Side-chain substitutions in a nanobody against a ketopantoate reductase C-terminal domain-containing protein

A protein surface that mixes charged and hydrophobic side chains poses a problem of balance. Covering its nonpolar groups releases water, which is favorable, but covering its charges carries a cost unless the binder supplies new partners for them. The site considered here, mostly helical with a short stretch of loop, was such a surface on a ketopantoate reductase C-terminal domain-containing protein from Actinomycetota. All structures and binding effects were computed, and none was measured.

Target sequence: MDSAGFGGIDSMREEQLRLMNEEINEVIRRRGDRGAAELVPGVEAVMRRYGVPEPATEGLIQWIDKAIASAETTGAG

Starting nanobody (VHH): QVQLQESGGGLVQAGGSLRLSCAVSGIDSDQAEIYWYRQAPGKQRELVAIIIFGNIAIYADSAKGRFTISRDNTKNTVYLQMDNLKPEDTAVYYCNAYYDRVDYWGQGTQVTVSS

The two are predicted to dock like this:
Amino acid sequence: MDSAGFGGIDSMREEQLRLMNEEINEVIRRRGDRGAAELVPGVEAVMRRYGVPEPATEGLIQWIDKAIASAETTGAG
Amino acid sequence: QVQLQESGGGLVQAGGSLRLSCAVSGIDSDQAEIYWYRQAPGKQRELVAIIIFGNIAIYADSAKGRFTISRDNTKNTVYLQMDNLKPEDTAVYYCNAYYDRVDYWGQGTQVTVSS
């Protein structure tokens, strides 16, 4: 669905992308024993819900691996 | 601590090009959502382009077809290539990183497009 009106969309879209980021980080945080490849469907589902194009799977796996490593060093994992 | 530094602004004639840089320190730039905004005198700040993980770029309508956002991970720097510049592109350009629920802002770089 096309986004509504240009004027409202900049601030609303920004907030939506920040919320998307928070939801993706929650998927990573609650991963349990799952590795990056197992998390791809969950991350893609979040991106789809927010209307964001999905990256190639290989690149997404690499990114999730990096995010998992970052979360483990901060204790968020 | 996360810090952003914009550079590459200046004076350019209409139809010209500039490349803005947003040097990121304190985090890997691909772990944040990186935004370019601009603000002209007397106007509200407006979104120009976004790059998120996976090098996914999202553009405001005013930027599509003329501006390109990209990232160089070896330099931890995000770029905004601006082509076919118009006087209405005159503004202070800001980069912003959204990371771990916090927004980080650079100080901005002035772009002035003369006719």
């Amino acid at each position: 669905m096309d986004s509504a009106g240009f004027g409202g969309i900049d601030s609303m879209r920004e907030e939506q992308l920040r919320l998307m980021n928070e939801e993706i980080n929650e998927v990573i945080r609650r991963r349990g024993d799952r590795g990056a490849a197992e998390l791809v469907p969950g991350v893609e589902a979040v991106m789809r819900r927010y209307g964001v194009p999905e990256p190639a799977t290989e690149g997404l796996i690499q990114w999730i691996d990096k995010a998992i490593a970052s979360a483990e060093t901060t204790g968020a994992g | 601590q996360v810090q952003l530094q914009e550079s590459g602004g200046g004076l350019v004639q209409a139809g010209g090009s500039l490349r803005l840089s947003c040097a990121v320190s304190g985090i890997d730039s691909d772990q944040a959502e990186i935004y370019w905004y601009r603000q002209a005198p007397g106007k509200q700040r407006e979104l120009v382009a976004i790059i998120i993980f996976g090098n996914i770029a999202i553009y405001a309508d005013s930027a599509k077809g003329r501006f390109t956002i990209s990232r160089d991970n070896t330099k931890n720097t995000v770029y905004l290539q601006m082509d076919n510049l118009k006087p209405e592109d005159t503004a202070v350009y800001y980069c912003n990183a959204y990371y771990d629920r916090v927004d980080y802002w650079g100080q901005g770089t002035q772009v002035t497009v003369s006719s």

Residues are numbered sequentially along each chain, without an antibody numbering scheme. Each variant was made from the best design so far, called the parent sequence, and compared with it.

The first substitution was D28R in the nanobody's CDR1, where the aspartate lay against target K66 and formed a salt bridge with it. The bottom line was much poorer predicted binding. The variant could not be placed reliably on the target, but a plausible cause was the charge reversal, which would set a long, positive side chain beside a lysine.

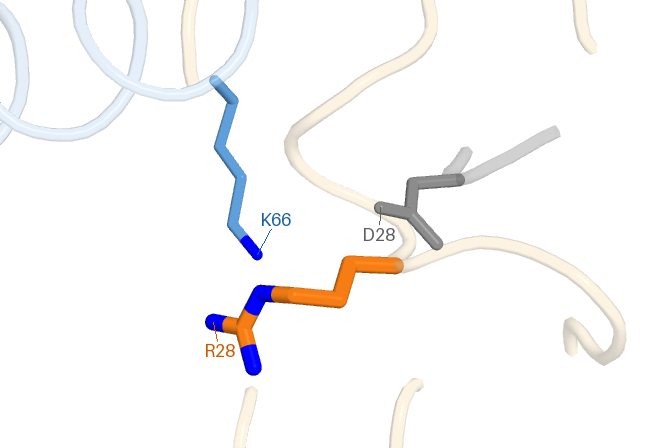
D28R is shown with target K66, with the old side chain in gray, the new one in orange and the target in blue. These views use one predicted model apiece and draw its polar contacts as dashes; only those that persist from model to model count as bonds in the text.

D103Y replaced a CDR3 aspartate that formed a salt bridge with target R18. If tested, this variant would be expected to fall behind the parent sequence. Its binding geometry was uncertain. Tyrosine can stack against arginine, but it carries no negative charge, so the missing ion pair was the likely cost.

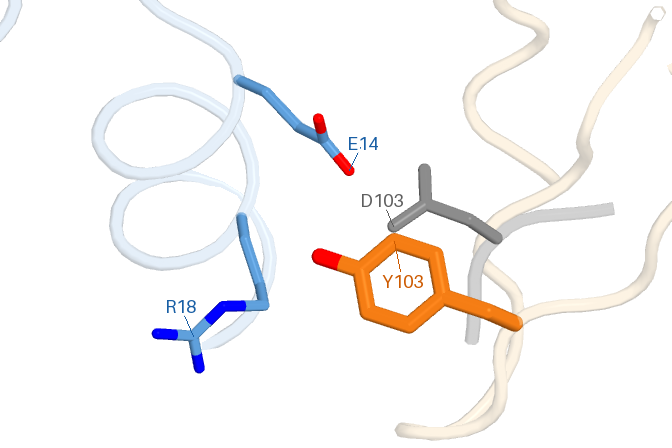
D103Y is shown with target E14 and R18.

Q31N shortened a CDR1 glutamine that rested on target W63 and K66. According to the model, it likely diminished binding. No dependable arrangement of the complex emerged. Asparagine keeps the amide but has one methylene fewer, which may have left too little reach and nonpolar surface to cover the tryptophan.

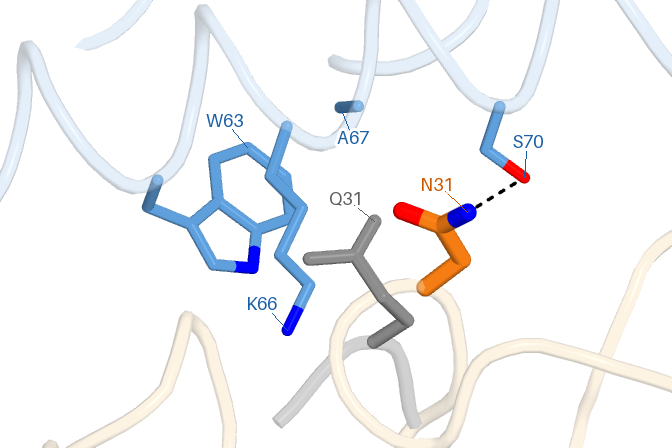
Q31N is shown with target W63, K66, A67 and S70.

Q31L/Y35H/G54N changed three binder positions together. Q31 had rested on target W63 and K66, Y35 had lain against target E14 and R18, and G54 in CDR2 had only grazed target P55. Relative to the parent sequence, the combination was predicted to benefit binding, and all three substitutions were carried forward.

L31 kept the glutamine's partners and added target A67, whereas H35 made only marginal contact and N54 had no consistent partner. The nanobody also shifted. Its L47 moved from target D10 to I9 and E14, its I58 reached target I9, its F53 left target L60, and its N96 lost a hydrogen bond to target R18. Better hydrophobic packing by leucine was one possible explanation, but no single substitution could be given the credit.

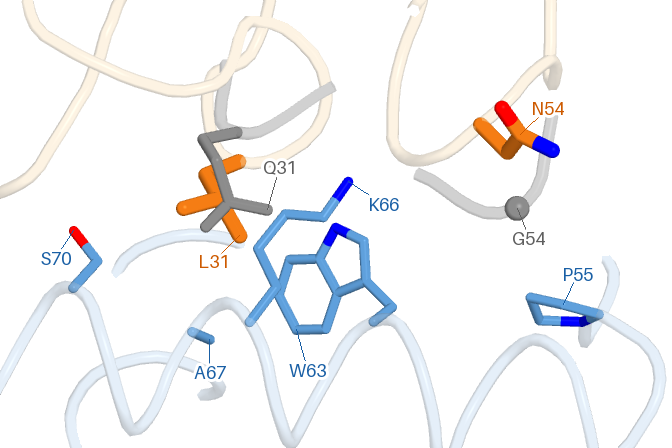
Q31L and G54N are shown with target P55, W63, K66, A67 and S70.

L31F put an aromatic ring in place of the leucine that now sat against target W63, K66 and A67. When this variant was examined, modelled binding was greatly diminished. The model did not settle on a trustworthy complex. Phenylalanine is also hydrophobic, so the trouble probably lay in fitting a larger, rigid side chain against this helix.

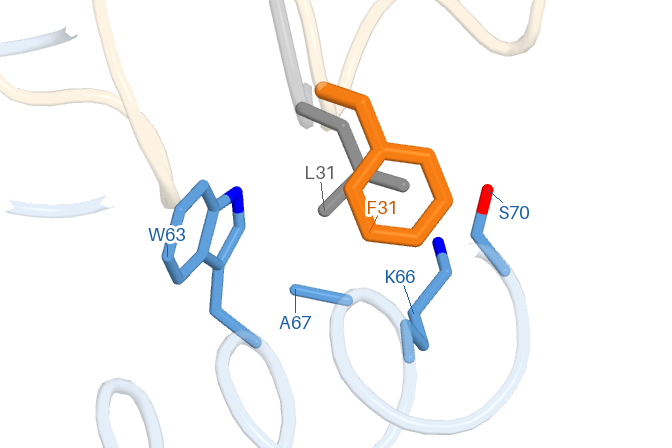
L31F is shown with target W63, K66, A67 and S70.

D103W returned to the binder aspartate paired with target R18. Its computed effect was strongly unfavorable for binding, and the nanobody's placement became uncertain. Like tyrosine, tryptophan removed the charge, and its bulk may have added a steric penalty.

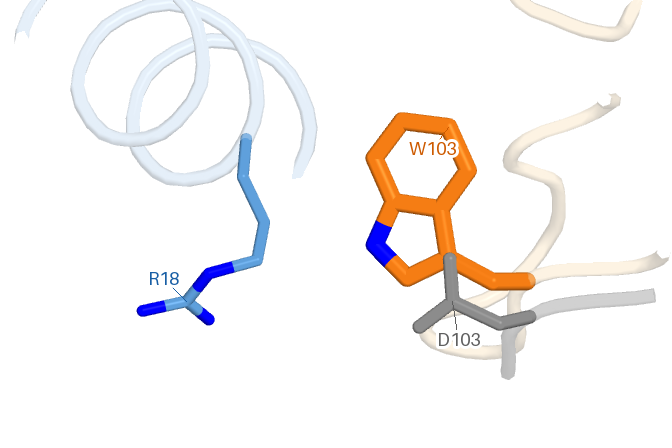
D103W is shown with target R18.

I56Y altered a CDR2 isoleucine that leaned on V52 and P53 in the target's loop. The verdict was greatly improved predicted binding, and this variant became the parent sequence. The tyrosine preserved both loop contacts and added a hydrogen bond to target R13. Nearby, binder I50 gained contact with target E14, binder N54 hydrogen-bonded to the backbone of target P53, and binder F53 traded target I24 for L60. Tyrosine probably suited this position because its ring could cover the nonpolar loop residues while its hydroxyl reached a polar partner.

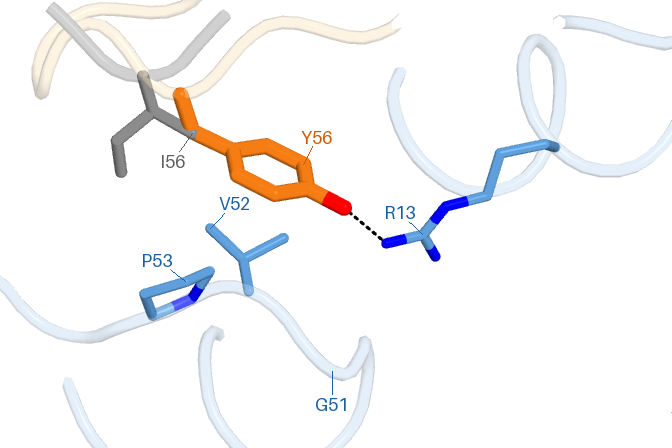
I56Y is shown with target R13, G51, V52 and P53.

Y59W/Y98Q/Y99L replaced three binder tyrosines. Y59 in CDR2 had no regular contact with the target. In CDR3, Y98 lay across target R18, N21 and E22 and hydrogen-bonded to E22, while Y99 hydrogen-bonded to target S70. In a test, the variant would be expected to trail the parent sequence by a wide margin.

W59 gained a backbone-to-backbone hydrogen bond with target I9, but Q98 merely brushed target R18 and L99 had no lasting contact. Binder D30 stopped packing against target K66, and binder E33 exchanged its contacts with target L17 and R18 for a hydrogen bond to N21. The CDR3 losses seemed the likeliest cause, although this variant could not separate the three effects.

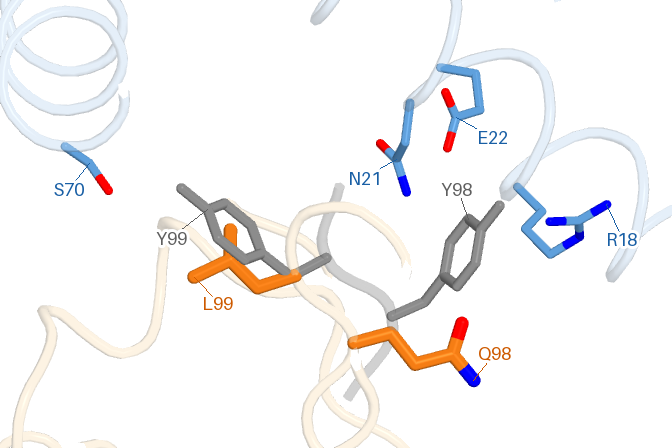
Y98Q and Y99L are shown with target R18, N21, E22 and S70.

D28Q neutralized the CDR1 aspartate, which in this parent sequence touched target K66 without a salt bridge. By the model's account, it likely had no appreciable effect on binding, and it was not retained. Glutamine kept the lysine contact, though binder E33 lost its hydrogen bond to the backbone of target R18. Set beside D28R, this suggested that the position could do without a negative charge but poorly tolerated a positive one.

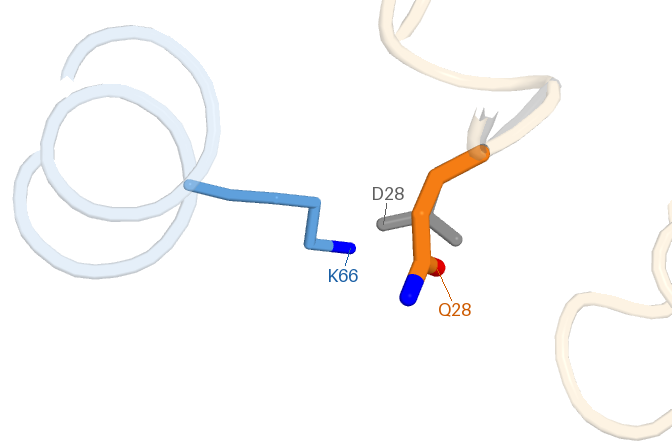
D28Q is shown with target K66.

D100N converted a CDR3 aspartate, salt-bridged to target R29, into its amide. Compared with the parent sequence, it was predicted to be neutral for binding, and the aspartate stayed. Asparagine found no stable partner, and binder D30 lost its packing against target K66. The salt bridge apparently contributed little, as often happens when water competes for both charges.

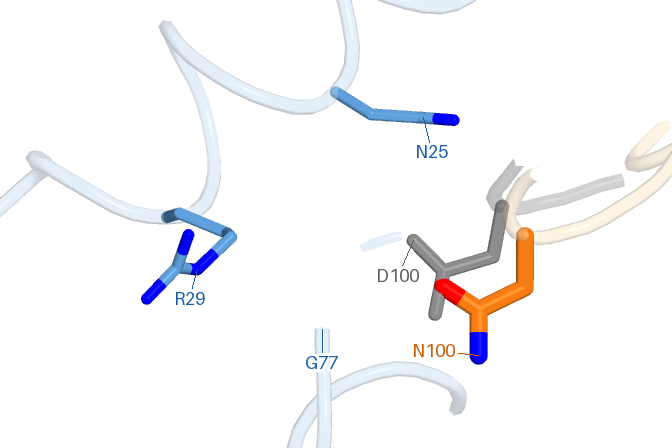
D100N is shown with target N25, R29 and G77.

D100G removed the same side chain, the partner of target R29, altogether. On examination, computed binding was essentially unaffected, and the parent sequence was kept. Glycine made no persistent contact, and binder E33 again lost its bond to the target backbone. The agreement between asparagine and glycine strengthened the inference that neither charge nor size mattered much here.

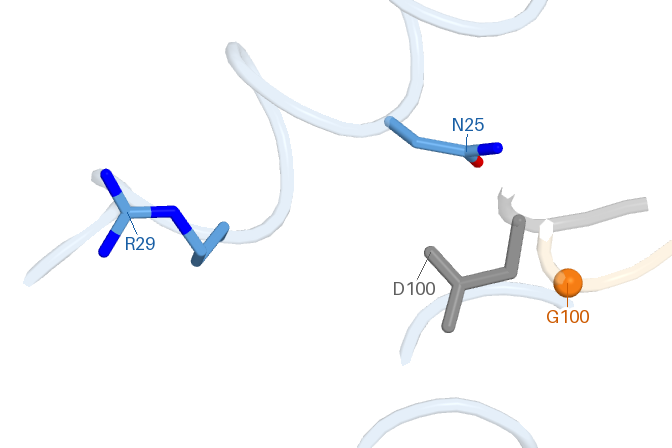
D100G is shown with target N25 and R29.

F53P replaced the CDR2 phenylalanine that nestled among target M47, L60 and W63. The predicted effect on binding was highly unfavorable. Proline reached only W63. Binder Y56 lost its hydrogen bond to target R13, binder D30 lost its packing against target W63, and binder R101 came close to the like charge of target R29. The small ring probably left the hydrophobic patch underfilled, and proline's constrained backbone may also have distorted CDR2.

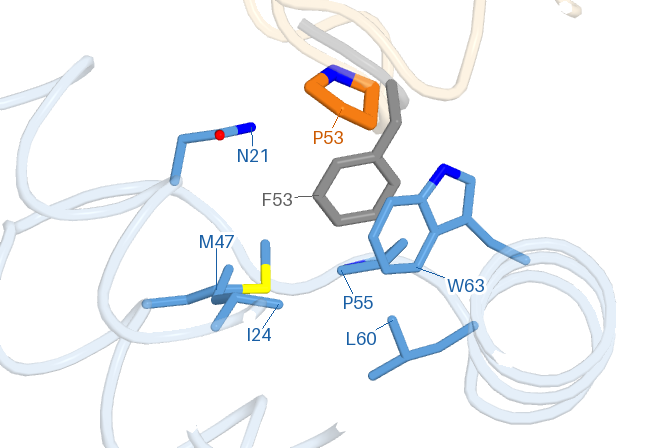
F53P is shown with target N21, I24, M47, P55, L60 and W63.

I50Y enlarged a CDR2 isoleucine that contacted target E14 and L17. The upshot was far poorer predicted binding. Tyrosine retained only the L17 contact. Binder Y37 lost a hydrogen bond to target R18, binder I58 came away from target R13, and binder E33 moved its hydrogen bond from target R18 to N21. The same exchange had been favored at position 56, but here the ring probably lacked room and displaced its neighbors.

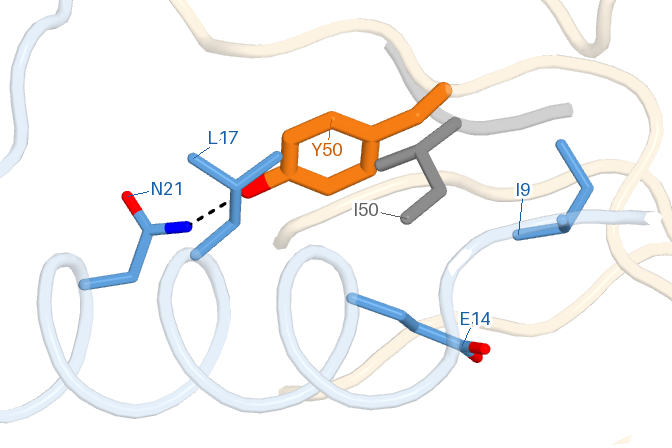
I50Y is shown with target I9, E14, L17 and N21.

D103Q put a neutral, polar side chain in place of the binder aspartate that paired with target R18. If tested, it would be expected to rank below the parent sequence. Glutamine did not engage the target consistently, binder Y37 lost its hydrogen bond to target R18, and binder Y98 lost contact with target N21. Since even a modestly sized replacement fared worse, loss of the charge was the simplest explanation common to all three substitutions at this position.

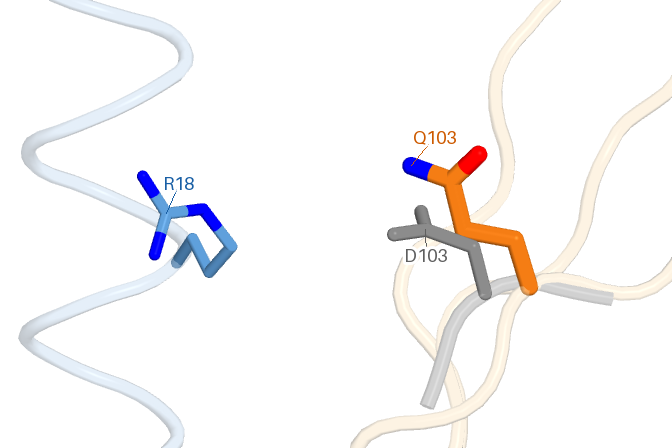
D103Q is shown with target R18.

R101A truncated a CDR3 arginine that lay against target E22 and formed a salt bridge with it. The model indicated that binding was likely unchanged, and the arginine was kept. Alanine no longer held any contact with the target, and the rest of the interface was undisturbed. This ion pair may have returned little more than it cost to desolvate and immobilize a flexible side chain.

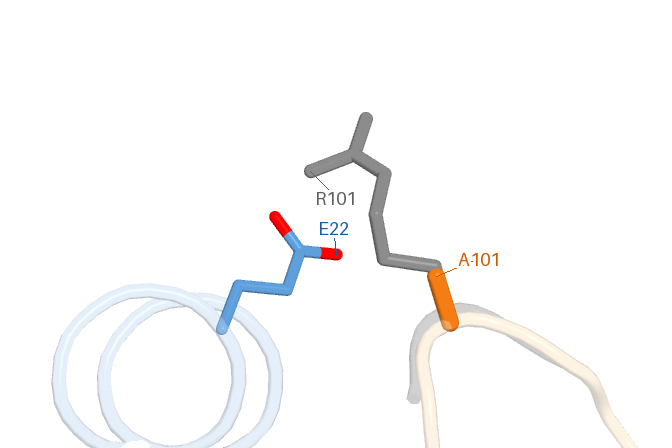
R101A is shown with target E22.

E33V replaced a CDR1 glutamate that touched target L17 and hydrogen-bonded to the backbone of target R18. Relative to the parent sequence, it was predicted to be beneficial for binding, and it was carried forward. Valine fitted against target L17 and N21. New hydrogen bonds joined the backbone of binder L31 to target N21 and binder H35 to target R18, while binder Y98 lost its contact with N21. A compact nonpolar residue probably matched the leucine better and avoided the cost of partly burying a carboxylate.

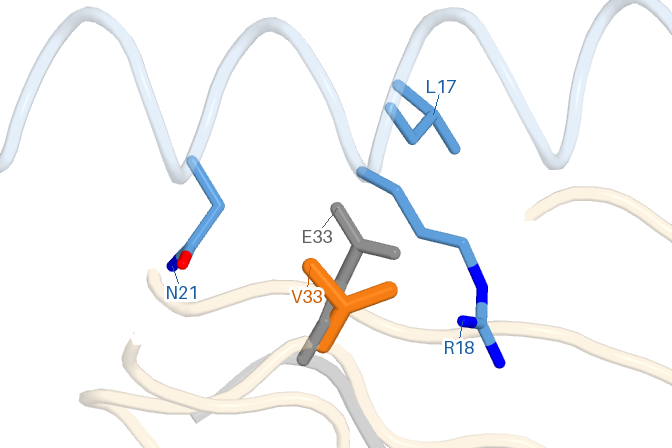
E33V is shown with target L17, R18 and N21.

L31G removed the binder side chain that covered target W63, K66 and A67, at a residue whose backbone now bonded to target N21. When it was evaluated, predicted binding was sharply diminished. The backbone hydrogen bond survived, but the side-chain packing disappeared. Together with the asparagine and phenylalanine variants, this pointed to a need for enough side chain to cover the patch without crowding it.

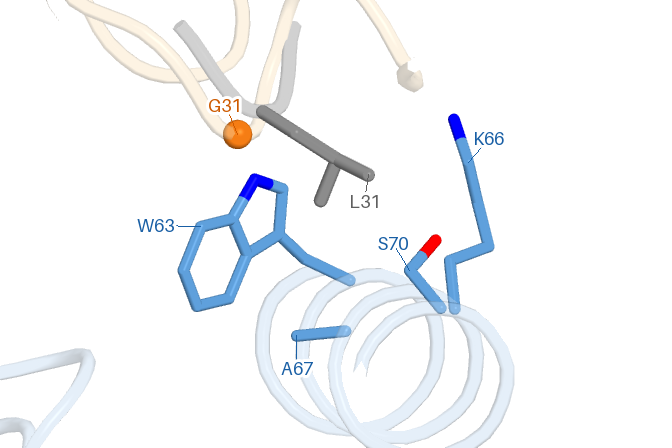
L31G is shown with target W63, K66, A67 and S70.

Y98E replaced the CDR3 tyrosine that lay over target R18 and E22 and hydrogen-bonded to E22. Its modelled effect was very unfavorable for binding. Glutamate kept only the R18 contact. Binder H35 and Y37 lost their hydrogen bonds to that arginine, and binder L31 lost its backbone bond to target N21. Although an acid might seem a natural partner for R18, it gave up the ring's broad surface and was probably repelled by target E22.

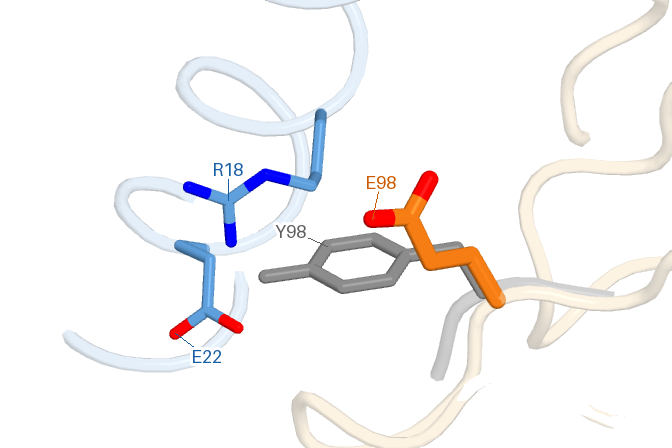
Y98E is shown with target R18 and E22.

The best design overall carried Q31L/E33V/Y35H/G54N/I56Y. It was predicted to bind far better than the starting nanobody, and its interface was modelled with confidence.

Final sequence: QVQLQESGGGLVQAGGSLRLSCAVSGIDSDLAVIHWYRQAPGKQRELVAIIIFNNYAIYADSAKGRFTISRDNTKNTVYLQMDNLKPEDTAVYYCNAYYDRVDYWGQGTQVTVSS

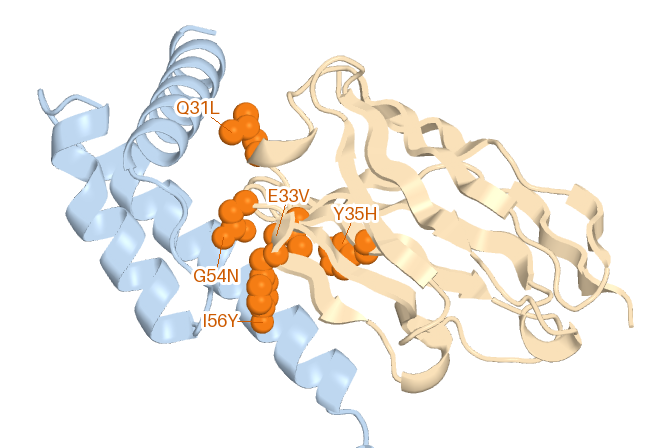
The whole final complex is shown with the target in pale blue, the binder in pale orange and the side chains that differ from the start as orange spheres.

The predictions favored a binder that covered the target's nonpolar patches with side chains of matching size. These were leucine at position 31 against target W63, K66 and A67, phenylalanine at 53 among target M47, L60 and W63, and compact aliphatic residues at 33 and 50 beside target L17. Tyrosine was favored where packing and hydrogen bonding could be combined, at binder position 56 between the target's loop and R13, and at 98 across target R18 and E22. Binder H35 and N54 formed hydrogen bonds in the final model, but their separate contributions were never isolated.

Among the binder's charges, the predictions favored keeping aspartate at 103 opposite target R18, whereas the charges at 28, 100 and 101 could each be removed with little effect. They argued against a positive charge at binder position 28, an acid at 33 or 98, an aromatic ring at 31, 50 or 103, a shortened side chain at 31, and proline at 53.